# Reading a minibinder's interface with a cupin

The starting design is a 63-residue minibinder of three helices, set against a cupin from Alphaproteobacteria, whose sequence here may be one domain of the protein.

Target: MKSAKTNLDFHAIDTVGGFEPRPGGVDGITQKIFGDDMDPAARRGSRTRLLRMDPGCETPEAHAHDYFEELYILEGDLIIIDGPDDERRFEAPSYARRAPGAMHGPVRTETGCLMLEFARYDDADTGGT

Starting binder: MTPEEREALIERLEYQLEGASSSPDVEAQVEEEIEILKDPDISDEEFLEVINEAFRIVNDQYI

The predicted pose of the binder on its target:
């Protein structure tokens, strides 16, 4: 778990190796965290990470979360399964934003997918009490 | 934290767990953590550490 959001100058990133499993994640989807101070109980903080899906990987059922999320497809493809007979394929570069509570997924990839993810809670940062 | 505040956070975690499709190992782990969270003797600090790890596990199943 990376906790610090201190200054970090430009540095080279290995987009192939050094990915780690996600704590609750499906095999075949791994991550590289750049910064993460998310505090779900307080609904504060943000996360920046790379996500990598191996070729042929598919996520489970549709789900939602209570934070904002932005995703940029940097390499490969992602197939969005919004419902029965409703698949849409996107290739890099592509962008998505998920508002809190928005149902999405499942998704799959044919060739593999590398994404940059920003996730954040906004409500607590704007003075939530 | 009041007992009502603890219960509200547990209910929020349970709701998110029900909405996620998880491996059996993840579901078992989070359910064990929920049992720990319901122990009235844990400190607020321990409660927040455990519940935030549980939220991270559930939330990290999503894309």
């Amino acid at each position: 778990m990376k906790s610090a959001k201190t200054n970090l100058d430009f540095h080279a990133i290995d987009t192939v190796g050094g990915f780690e499993p996600r704590p609750g994640g499906v095999d075949g989807i791994t991550q590289k965290i750049f910064g993460d101070d998310m505090d779900p109980a307080a609904r504060r903080g943000s996360r920046t990470r790379l996500l990598r899906m191996d070729p042929g990987c598919e996520t489970p059922e549709a789900h939602a979360h209570d934070y904002f999320e932005e995703l940029y497809i940097l390499e490969g493809d992602l197939i969005i399964i919004d419902g029965p007979d409703d698949e849409r394929r996107f290739e890099a570069p592509s962008y998505a934003r998920r508002a809190p509570g928005a149902m999405h997924g499942p998704v799959r990839t044919e060739t593999g997918c590398l994404m940059l993810e920003f996730a954040r809670y906004d409500d607590a940062d704007t003075g939530g009490t | 934290m009041t007992p009502e505040e603890r219960e509200a956070l547990i209910e929020r975690l349970e709701y998110q767990l029900e909405g996620a499709s998880s491996s059996p190992d993840v579901e078992a782990q989070v359910e064990e953590e929920i049992e720990i969270l319901k122990d009235p003797d844990i400190s607020d600090e321990e409660f927040l550490e455990v519940i935030n790890e549980a939220f991270r596990i559930v939330n990290d199943q999503y894309i």

The binder's L9 and R12, in helix 1, join N52 and F55, in helix 3, around target P40 and A41. Further along helix 3, the binder meets the target loop running from R22 to G24, and its D60 forms a salt bridge with target R49. The binder's tail ends with I63 against target I29, T59 and V107.

All the structures and binding outcomes here come from computation, not experiment. Each candidate is made from the best design so far, the reference, and compared with it. Edits always name binder residues.

## Helix 3, the tail and their neighbors

What is the verdict on R56P/Y62V? Predicted to be strongly detrimental. In helix 3, P56 packs on target P23, which arginine only grazed. In the tail, V62 rests on target H63 and H104 but lacks the backbone hydrogen bond that tyrosine made to target R22. Proline has no amide hydrogen to donate, so it may also disturb the helix that positions the tail.

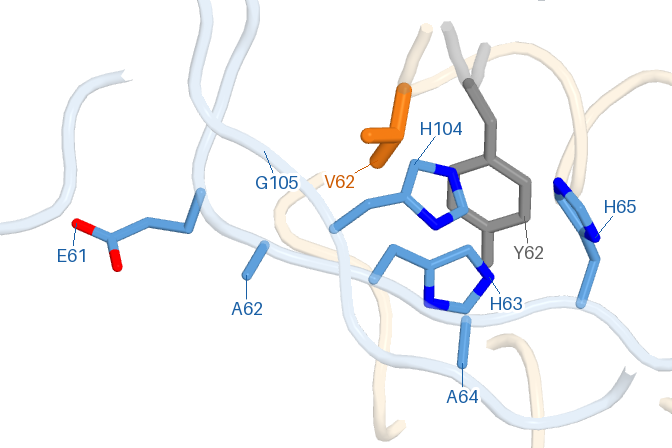
Y62V near target H63 and H104, with the old side chain gray, the new one orange and target residues blue. These views use one predicted model apiece and draw its polar contacts as dashes; the discussion ignores those that don't recur across predictions.

Would L9I/N59L be expected to bind less well than the reference? Yes, far less well. L9 lay on target A41 and N59, in helix 3, on target Y67, but this candidate has no reliable placement. Branching close to the backbone at 9, or losing a polar amide at 59, could be responsible.

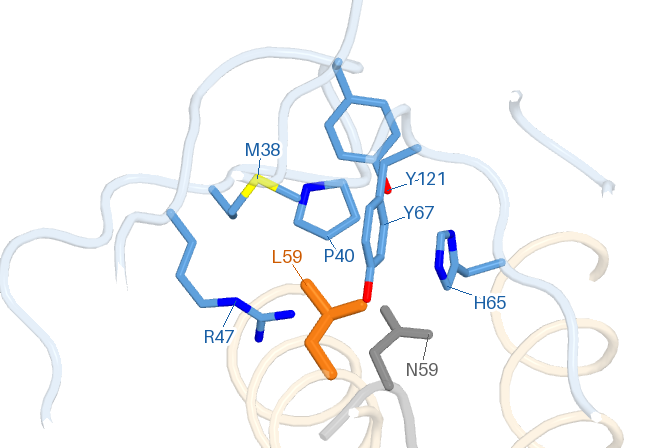
N59L beside target H65, Y67 and Y121.

Does F55T/D60S make the binder less sticky in the model? Yes, less sticky. T55 still touches target P40, though with less surface to offer than a ring. S60 keeps the backbone hydrogen bond to target R22 but loses the packing on P23 and the salt bridge to R49. Both side chains may simply be too short.

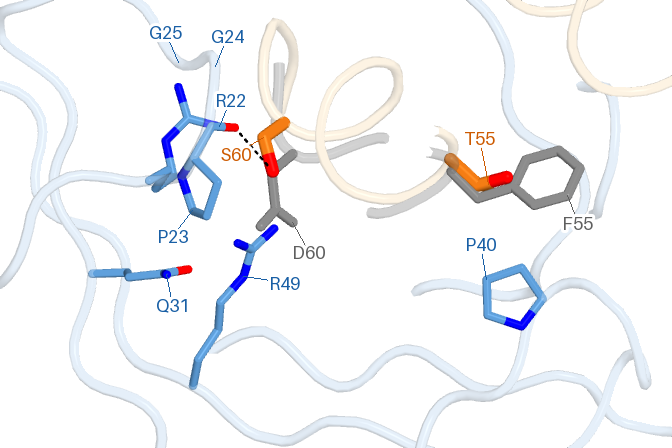
D60S and F55T with target R22, P23, P40 and R49.

Is Y62P/I63F predicted to be the better binder? No, far worse. F63 reaches further hydrophobic target residues, L51, M53 and M115, while the tail's backbone bonds move from target R22 and H104 to H63 and R98. The binder's S21 also leaves target E61. Proline may force an awkward tail shape that the extra packing cannot repay.

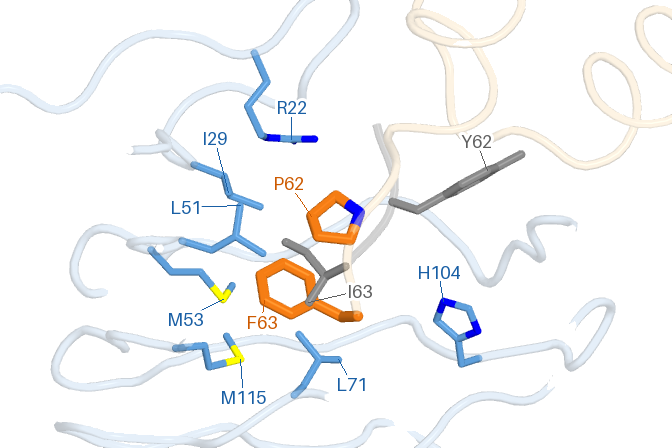
I63F and Y62P among target R22, I29, L51, M53 and M115.

Does F55R/D60E favor binding or disfavor it? The prediction heavily disfavors it, and no dependable pose emerges. The edits put a charge where a ring covered nonpolar target P40 and lengthen the acid that paired with target R49. Either could upset the fit of helix 3.

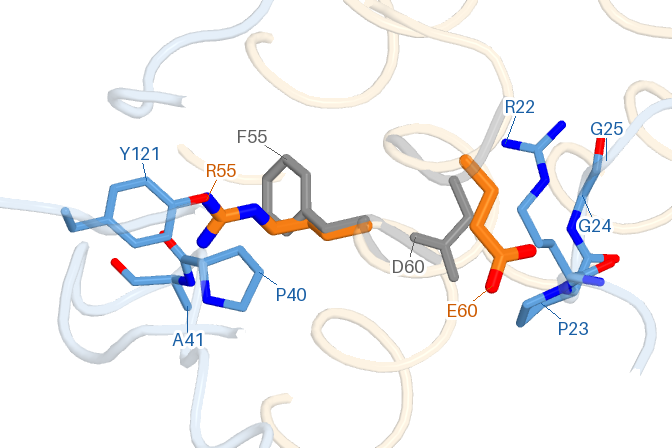
D60E and F55R laid onto the reference's pose, near target R22, P23 and P40.

How does R12M/I63F fare? It is predicted to be detrimental. R12 hydrogen-bonded to the backbone of target P40 and packed on R43, whereas methionine finds no lasting partner. F63 again spreads over the hydrophobic patch, now including target L71. Arginine's contacts may be worth the nearby like charge, although phenylalanine could also be the liability.

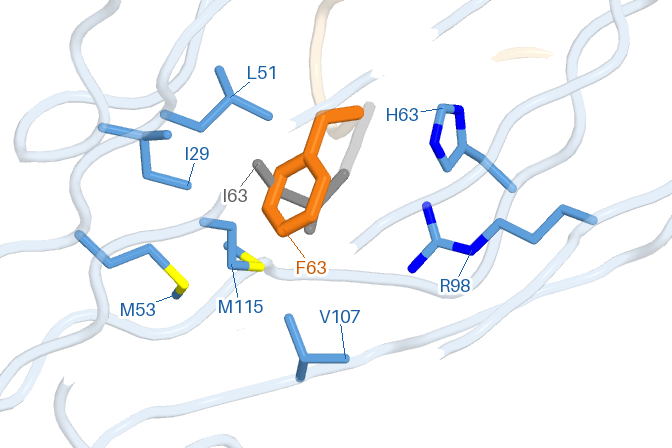
I63F against target I29, L51, M53, V107 and M115.

Should we expect V26E/N59R to bind less well than the reference? Yes, much less well. The binder's V26, in helix 2, packed on target G24, and N59 on target Y67. With charges in both places, the model cannot settle on a pose, so there are no new contacts to show which edit hurts.

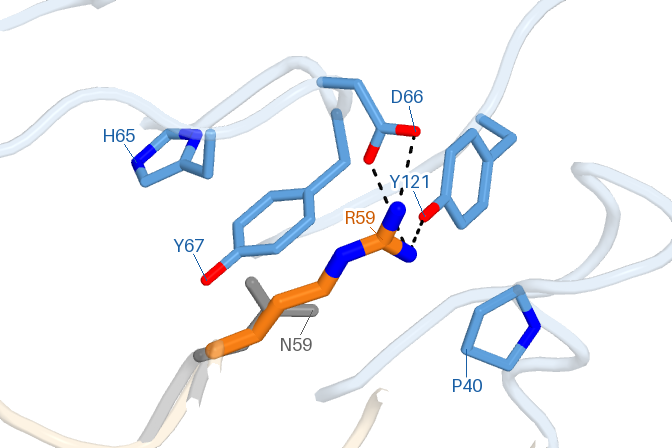
N59R near target H65, D66 and Y67.

## The loop after helix 1 and the end of helix 3

With S21N/D60N, is the binder predicted to become less sticky? No, stickier, and this candidate becomes the reference. In the loop, N21 keeps serine's packing on target E61 and adds a hydrogen bond to the backbone of A62. N60 trades the salt bridge for a hydrogen bond to target R49, retains its backbone bond to R22, and packs on R22 and P23.

Elsewhere, the binder's Q16 gains a hydrogen bond to target D66, while its V26 leaves target G24. An amide preserves aspartate's shape and costs less to strip of water, which may help, but the credit belongs to the pair.

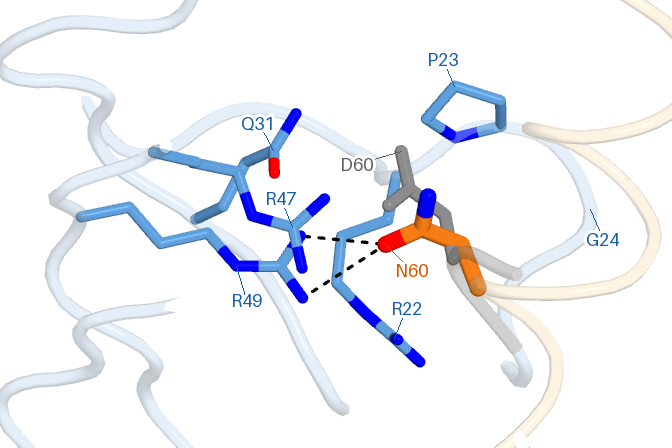
D60N beside target R22, P23 and R49.

Does Q16Y/N59D come out as the better predicted binder? No, worse. In helix 1, Y16 exchanges the hydrogen bond to target D66 for contacts with H63 and H65. D59 adds a salt bridge to target R47 and a hydrogen bond to Y67. These look attractive, but N21 loses its bond to target A62 and N60 its packing on P23, so the gains may come at their neighbors' expense.

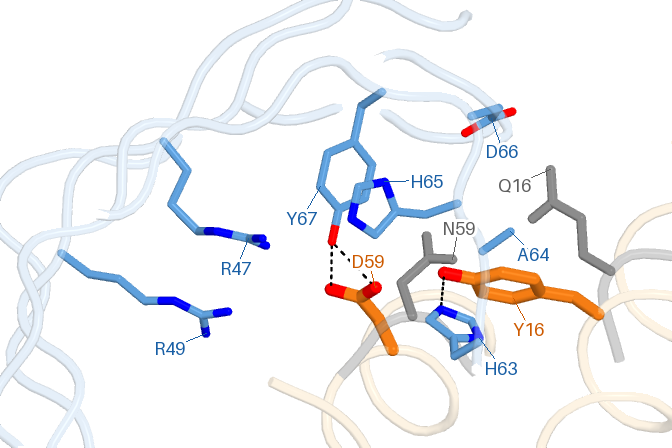
N59D and Q16Y with target R47, H63, H65, D66 and Y67.

Which way does I51R/I57G push binding? Strongly against it, by prediction, leaving no trustworthy pose. I51 only brushed target A41, while I57 packed on P23. Glycine removes that packing surface and tends to loosen a helix, and arginine replaces a hydrophobic residue that may help hold the binder together.

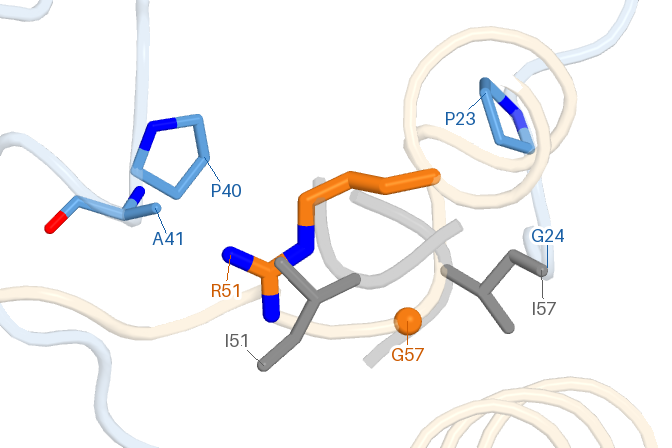
I57G and I51R laid onto the reference's pose, near target P23, G24, P40 and A41.

What should we make of N21L/N60I? It is predicted to be very detrimental. L21 moves from target E61 and A62 to T59 and P60. I60 still packs on target R22 and P23, but can hydrogen-bond to R49 only through its backbone. The whole pose shifts, and I57 leaves target P23. The amides may have been setting the binder's position with directional bonds that hydrocarbon side chains cannot make.

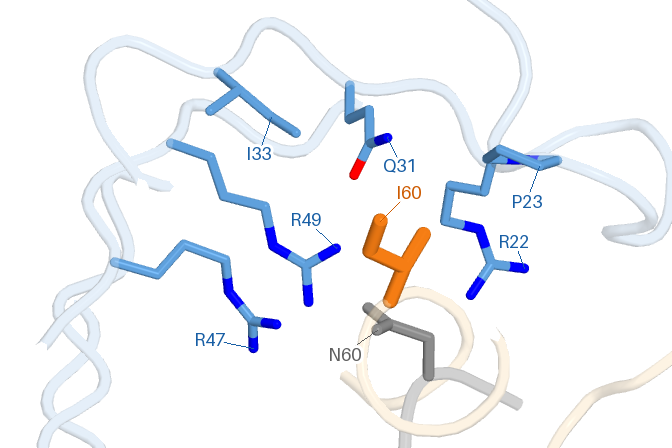
N60I near target R22, P23, R47 and R49.

## Around the target's P23 and P40

Would I51F/F55S bind less well than the reference in the model? Yes, less well. F51 now packs on target P40 and A41, where isoleucine hardly reached, while S55 keeps P40 but gives up A41. A ring one helical turn earlier apparently does not replace the ring at 55.

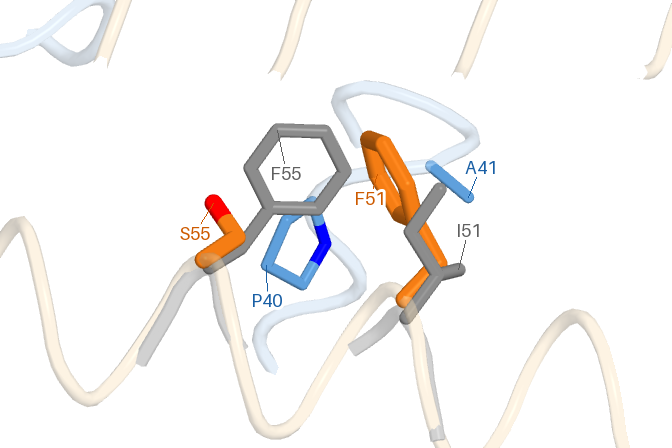
F55S and I51F against target P40 and A41.

Is L9T/N52S expected to leave the binder less sticky? Yes, far less, with no convincing placement. L9 covered target A41, while N52 packed on P40 and hydrogen-bonded to D39 and the backbone of A41. Shortening both side chains probably weakens one site from two directions.

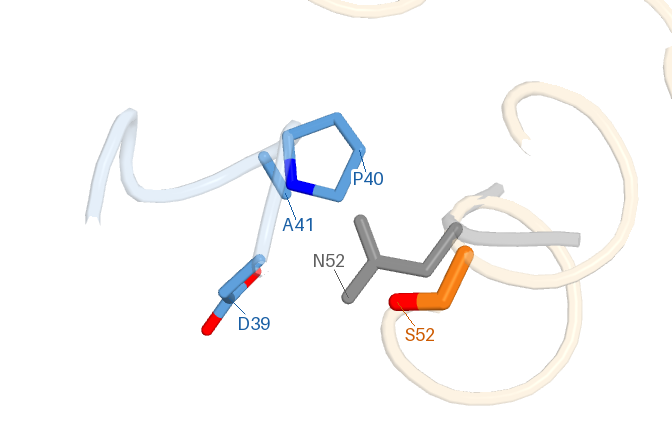
N52S beside target D39, P40 and A41.

Is I57L/N60V predicted to outdo the reference? No, it does far worse, and its pose is uncertain. Leucine reshapes the side chain that met target P23, and valine removes the amide that bonded to R49. Like serine and isoleucine before it, valine at 60 may lack the polar reach this site needs.

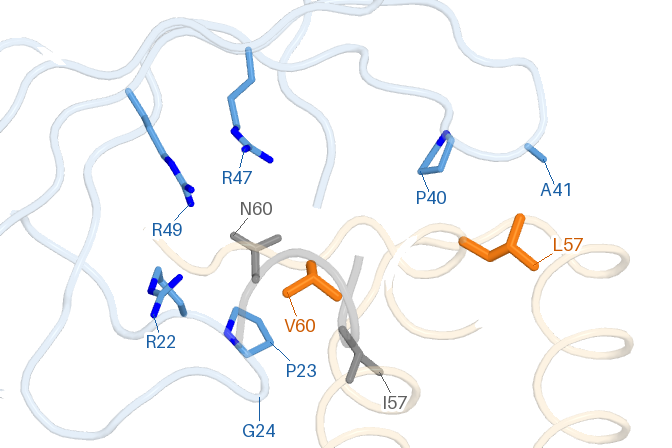
N60V and I57L near target R22, P23 and R49.

Does L9M/Y62G help binding or hinder it? It is predicted to hinder it. M9 still packs on target A41. Y62 had been lying across target V26, T59, P60, E61 and H63, whereas glycine offers only a backbone hydrogen bond to R22. The missing ring and a floppier tail are the likelier causes.

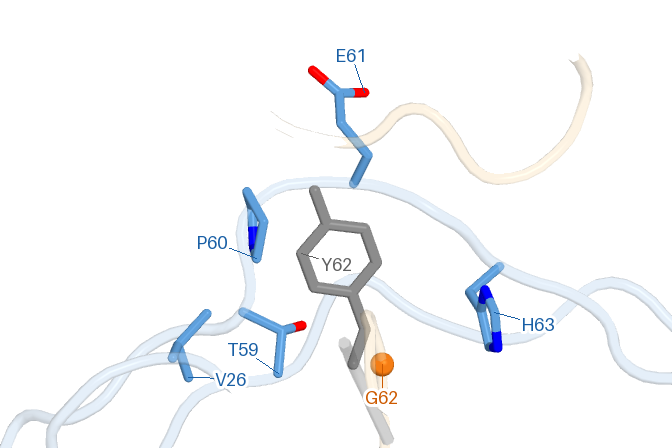
Y62G with target V26, T59, P60, E61 and H63.

## The edges of the interface

And the verdict on Q16Y/I57L? Sharply detrimental, in prediction. Y16 packs on target A64 and H65 in place of the hydrogen bond to D66, and L57 stays on target P23. Meanwhile N21 loses its bond to target A62, and Y62 loses its packing on E61 and its backbone bond to H63. Both tyrosine candidates break that N21 bond, hinting that the ring disturbs the adjoining loop.

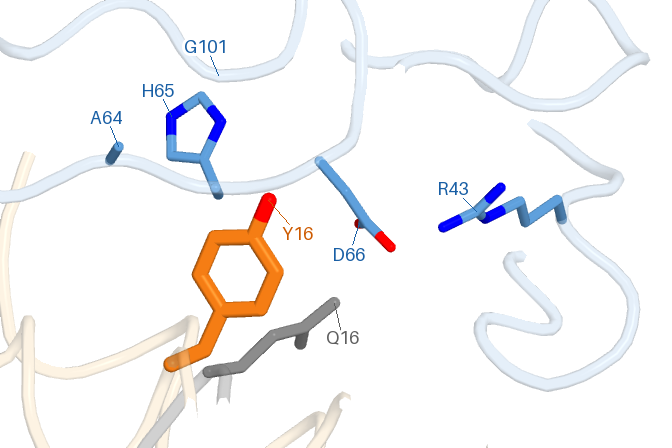
Q16Y near target A64, H65 and D66.

Is L9F/N59Q expected to bind less well than the reference? Yes, by a wide margin. F9 still meets target A41, and Q59 still meets Y67. Further along the binder, Q61 loses backbone bonds to target R22 and V26, and Y62 moves its bond from H63 to R22. The larger side chains may displace the tail, though the contacts do not clearly explain so large a drop.

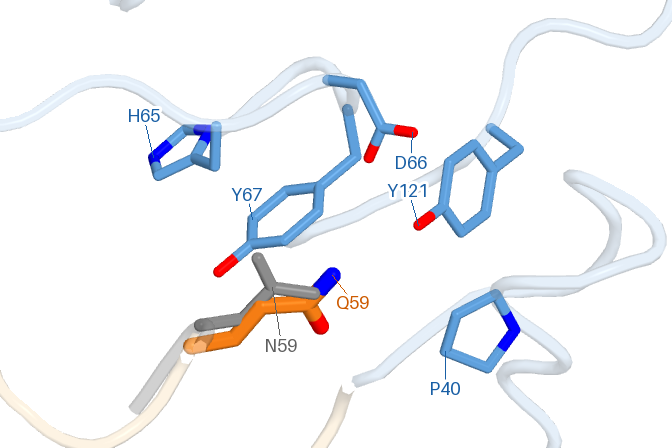
N59Q beside target H65, Y67 and Y121.

Does V26S/R56Y reduce the binder's predicted stickiness? Yes, it does. Like valine, S26 only skims target G24. Y56 packs on target P23, which arginine scarcely reached, but N60 loses its own packing there, and Q61 loses its backbone bonds to target R22 and V26. The ring may be crowding out more useful contacts.

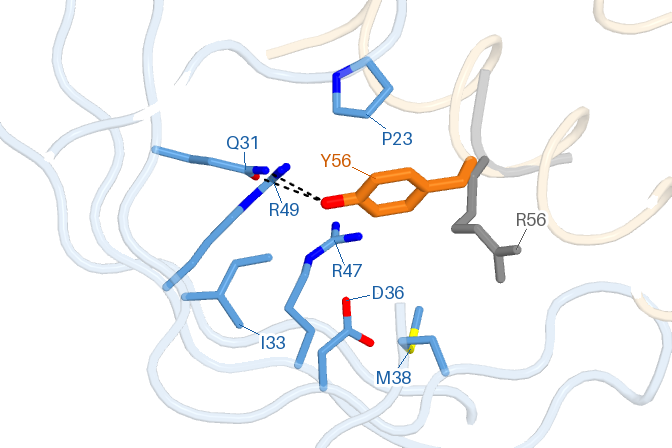
R56Y near target P23, M38 and R49.

Is A20Q/S23R the better binder by prediction? Yes, better, and it becomes the reference. Both edits lie in the loop after helix 1. Q20, much like alanine, only brushes the target around A62 and H63. Where serine had no stable contact, R23 hydrogen-bonds to the backbone of target G24 and packs on target V26.

The binder's N21 switches its hydrogen bond from target A62 to E61, and I57 adds packing on G24, although N60 leaves P23 and Q61 loses its backbone bond to R22. Arginine's reach is the most visible explanation, but neither edit is tried alone.

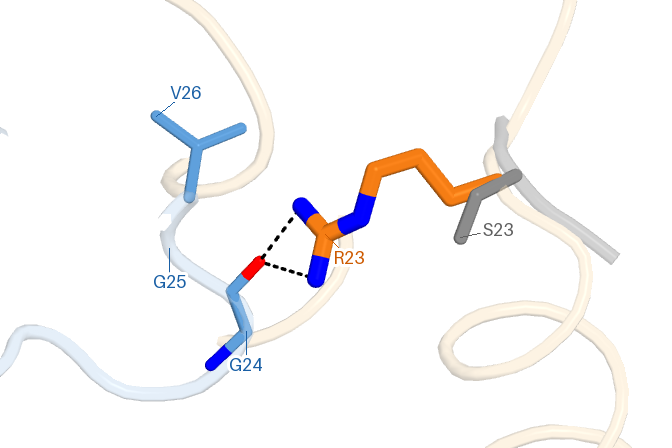
S23R with target G24, G25 and V26.

## What this target wants

The best design overall carries A20Q, S21N, S23R and D60N. It is predicted to bind far better than the starting design, with a confidently modelled interface.

Final binder: MTPEEREALIERLEYQLEGQNSRPDVEAQVEEEIEILKDPDISDEEFLEVINEAFRIVNNQYI

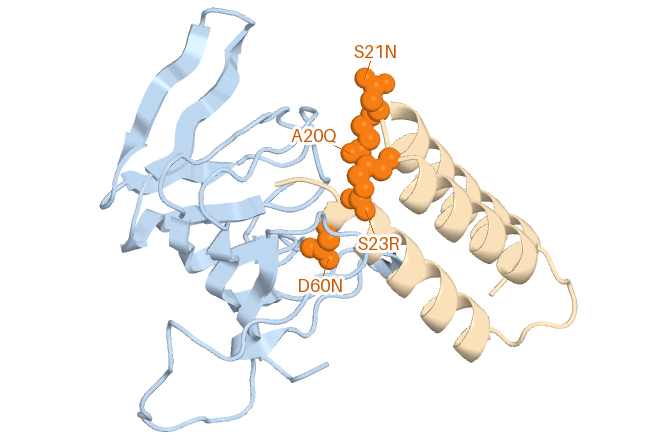
The final complex, with the target pale blue, the binder pale orange and side chains that differ from the start as orange spheres.

Because the edits come in pairs, preferences at single positions remain inferences. Around target D39, P40 and A41, the predictions favor leucine at binder position 9, an aromatic ring at 55, and arginine at 12 and asparagine at 52 to hydrogen-bond to the target's backbone.

Along the target's R22 to V26 loop, they favor isoleucine at 57, a long hydrogen-bond donor at 23, and asparagine at 60, which also reaches target R49. Small amides suit 21, against target E61, and 59, against target Y67. In the tail, they favor tyrosine at 62, across target P60, E61 and H63, and isoleucine at 63, against target I29, M53 and V107.

The predictions discourage proline or glycine in helix 3 and the tail, hydrophobic replacements for the interface asparagines, and shrinking the side chains around target P40. Extra rings at 9, 16, 51, 56 or 63 appear only in candidates predicted to bind less well, so added bulk is no sure gain. What the predictions favor is keeping the existing packing while polar side chains reach the target's loops.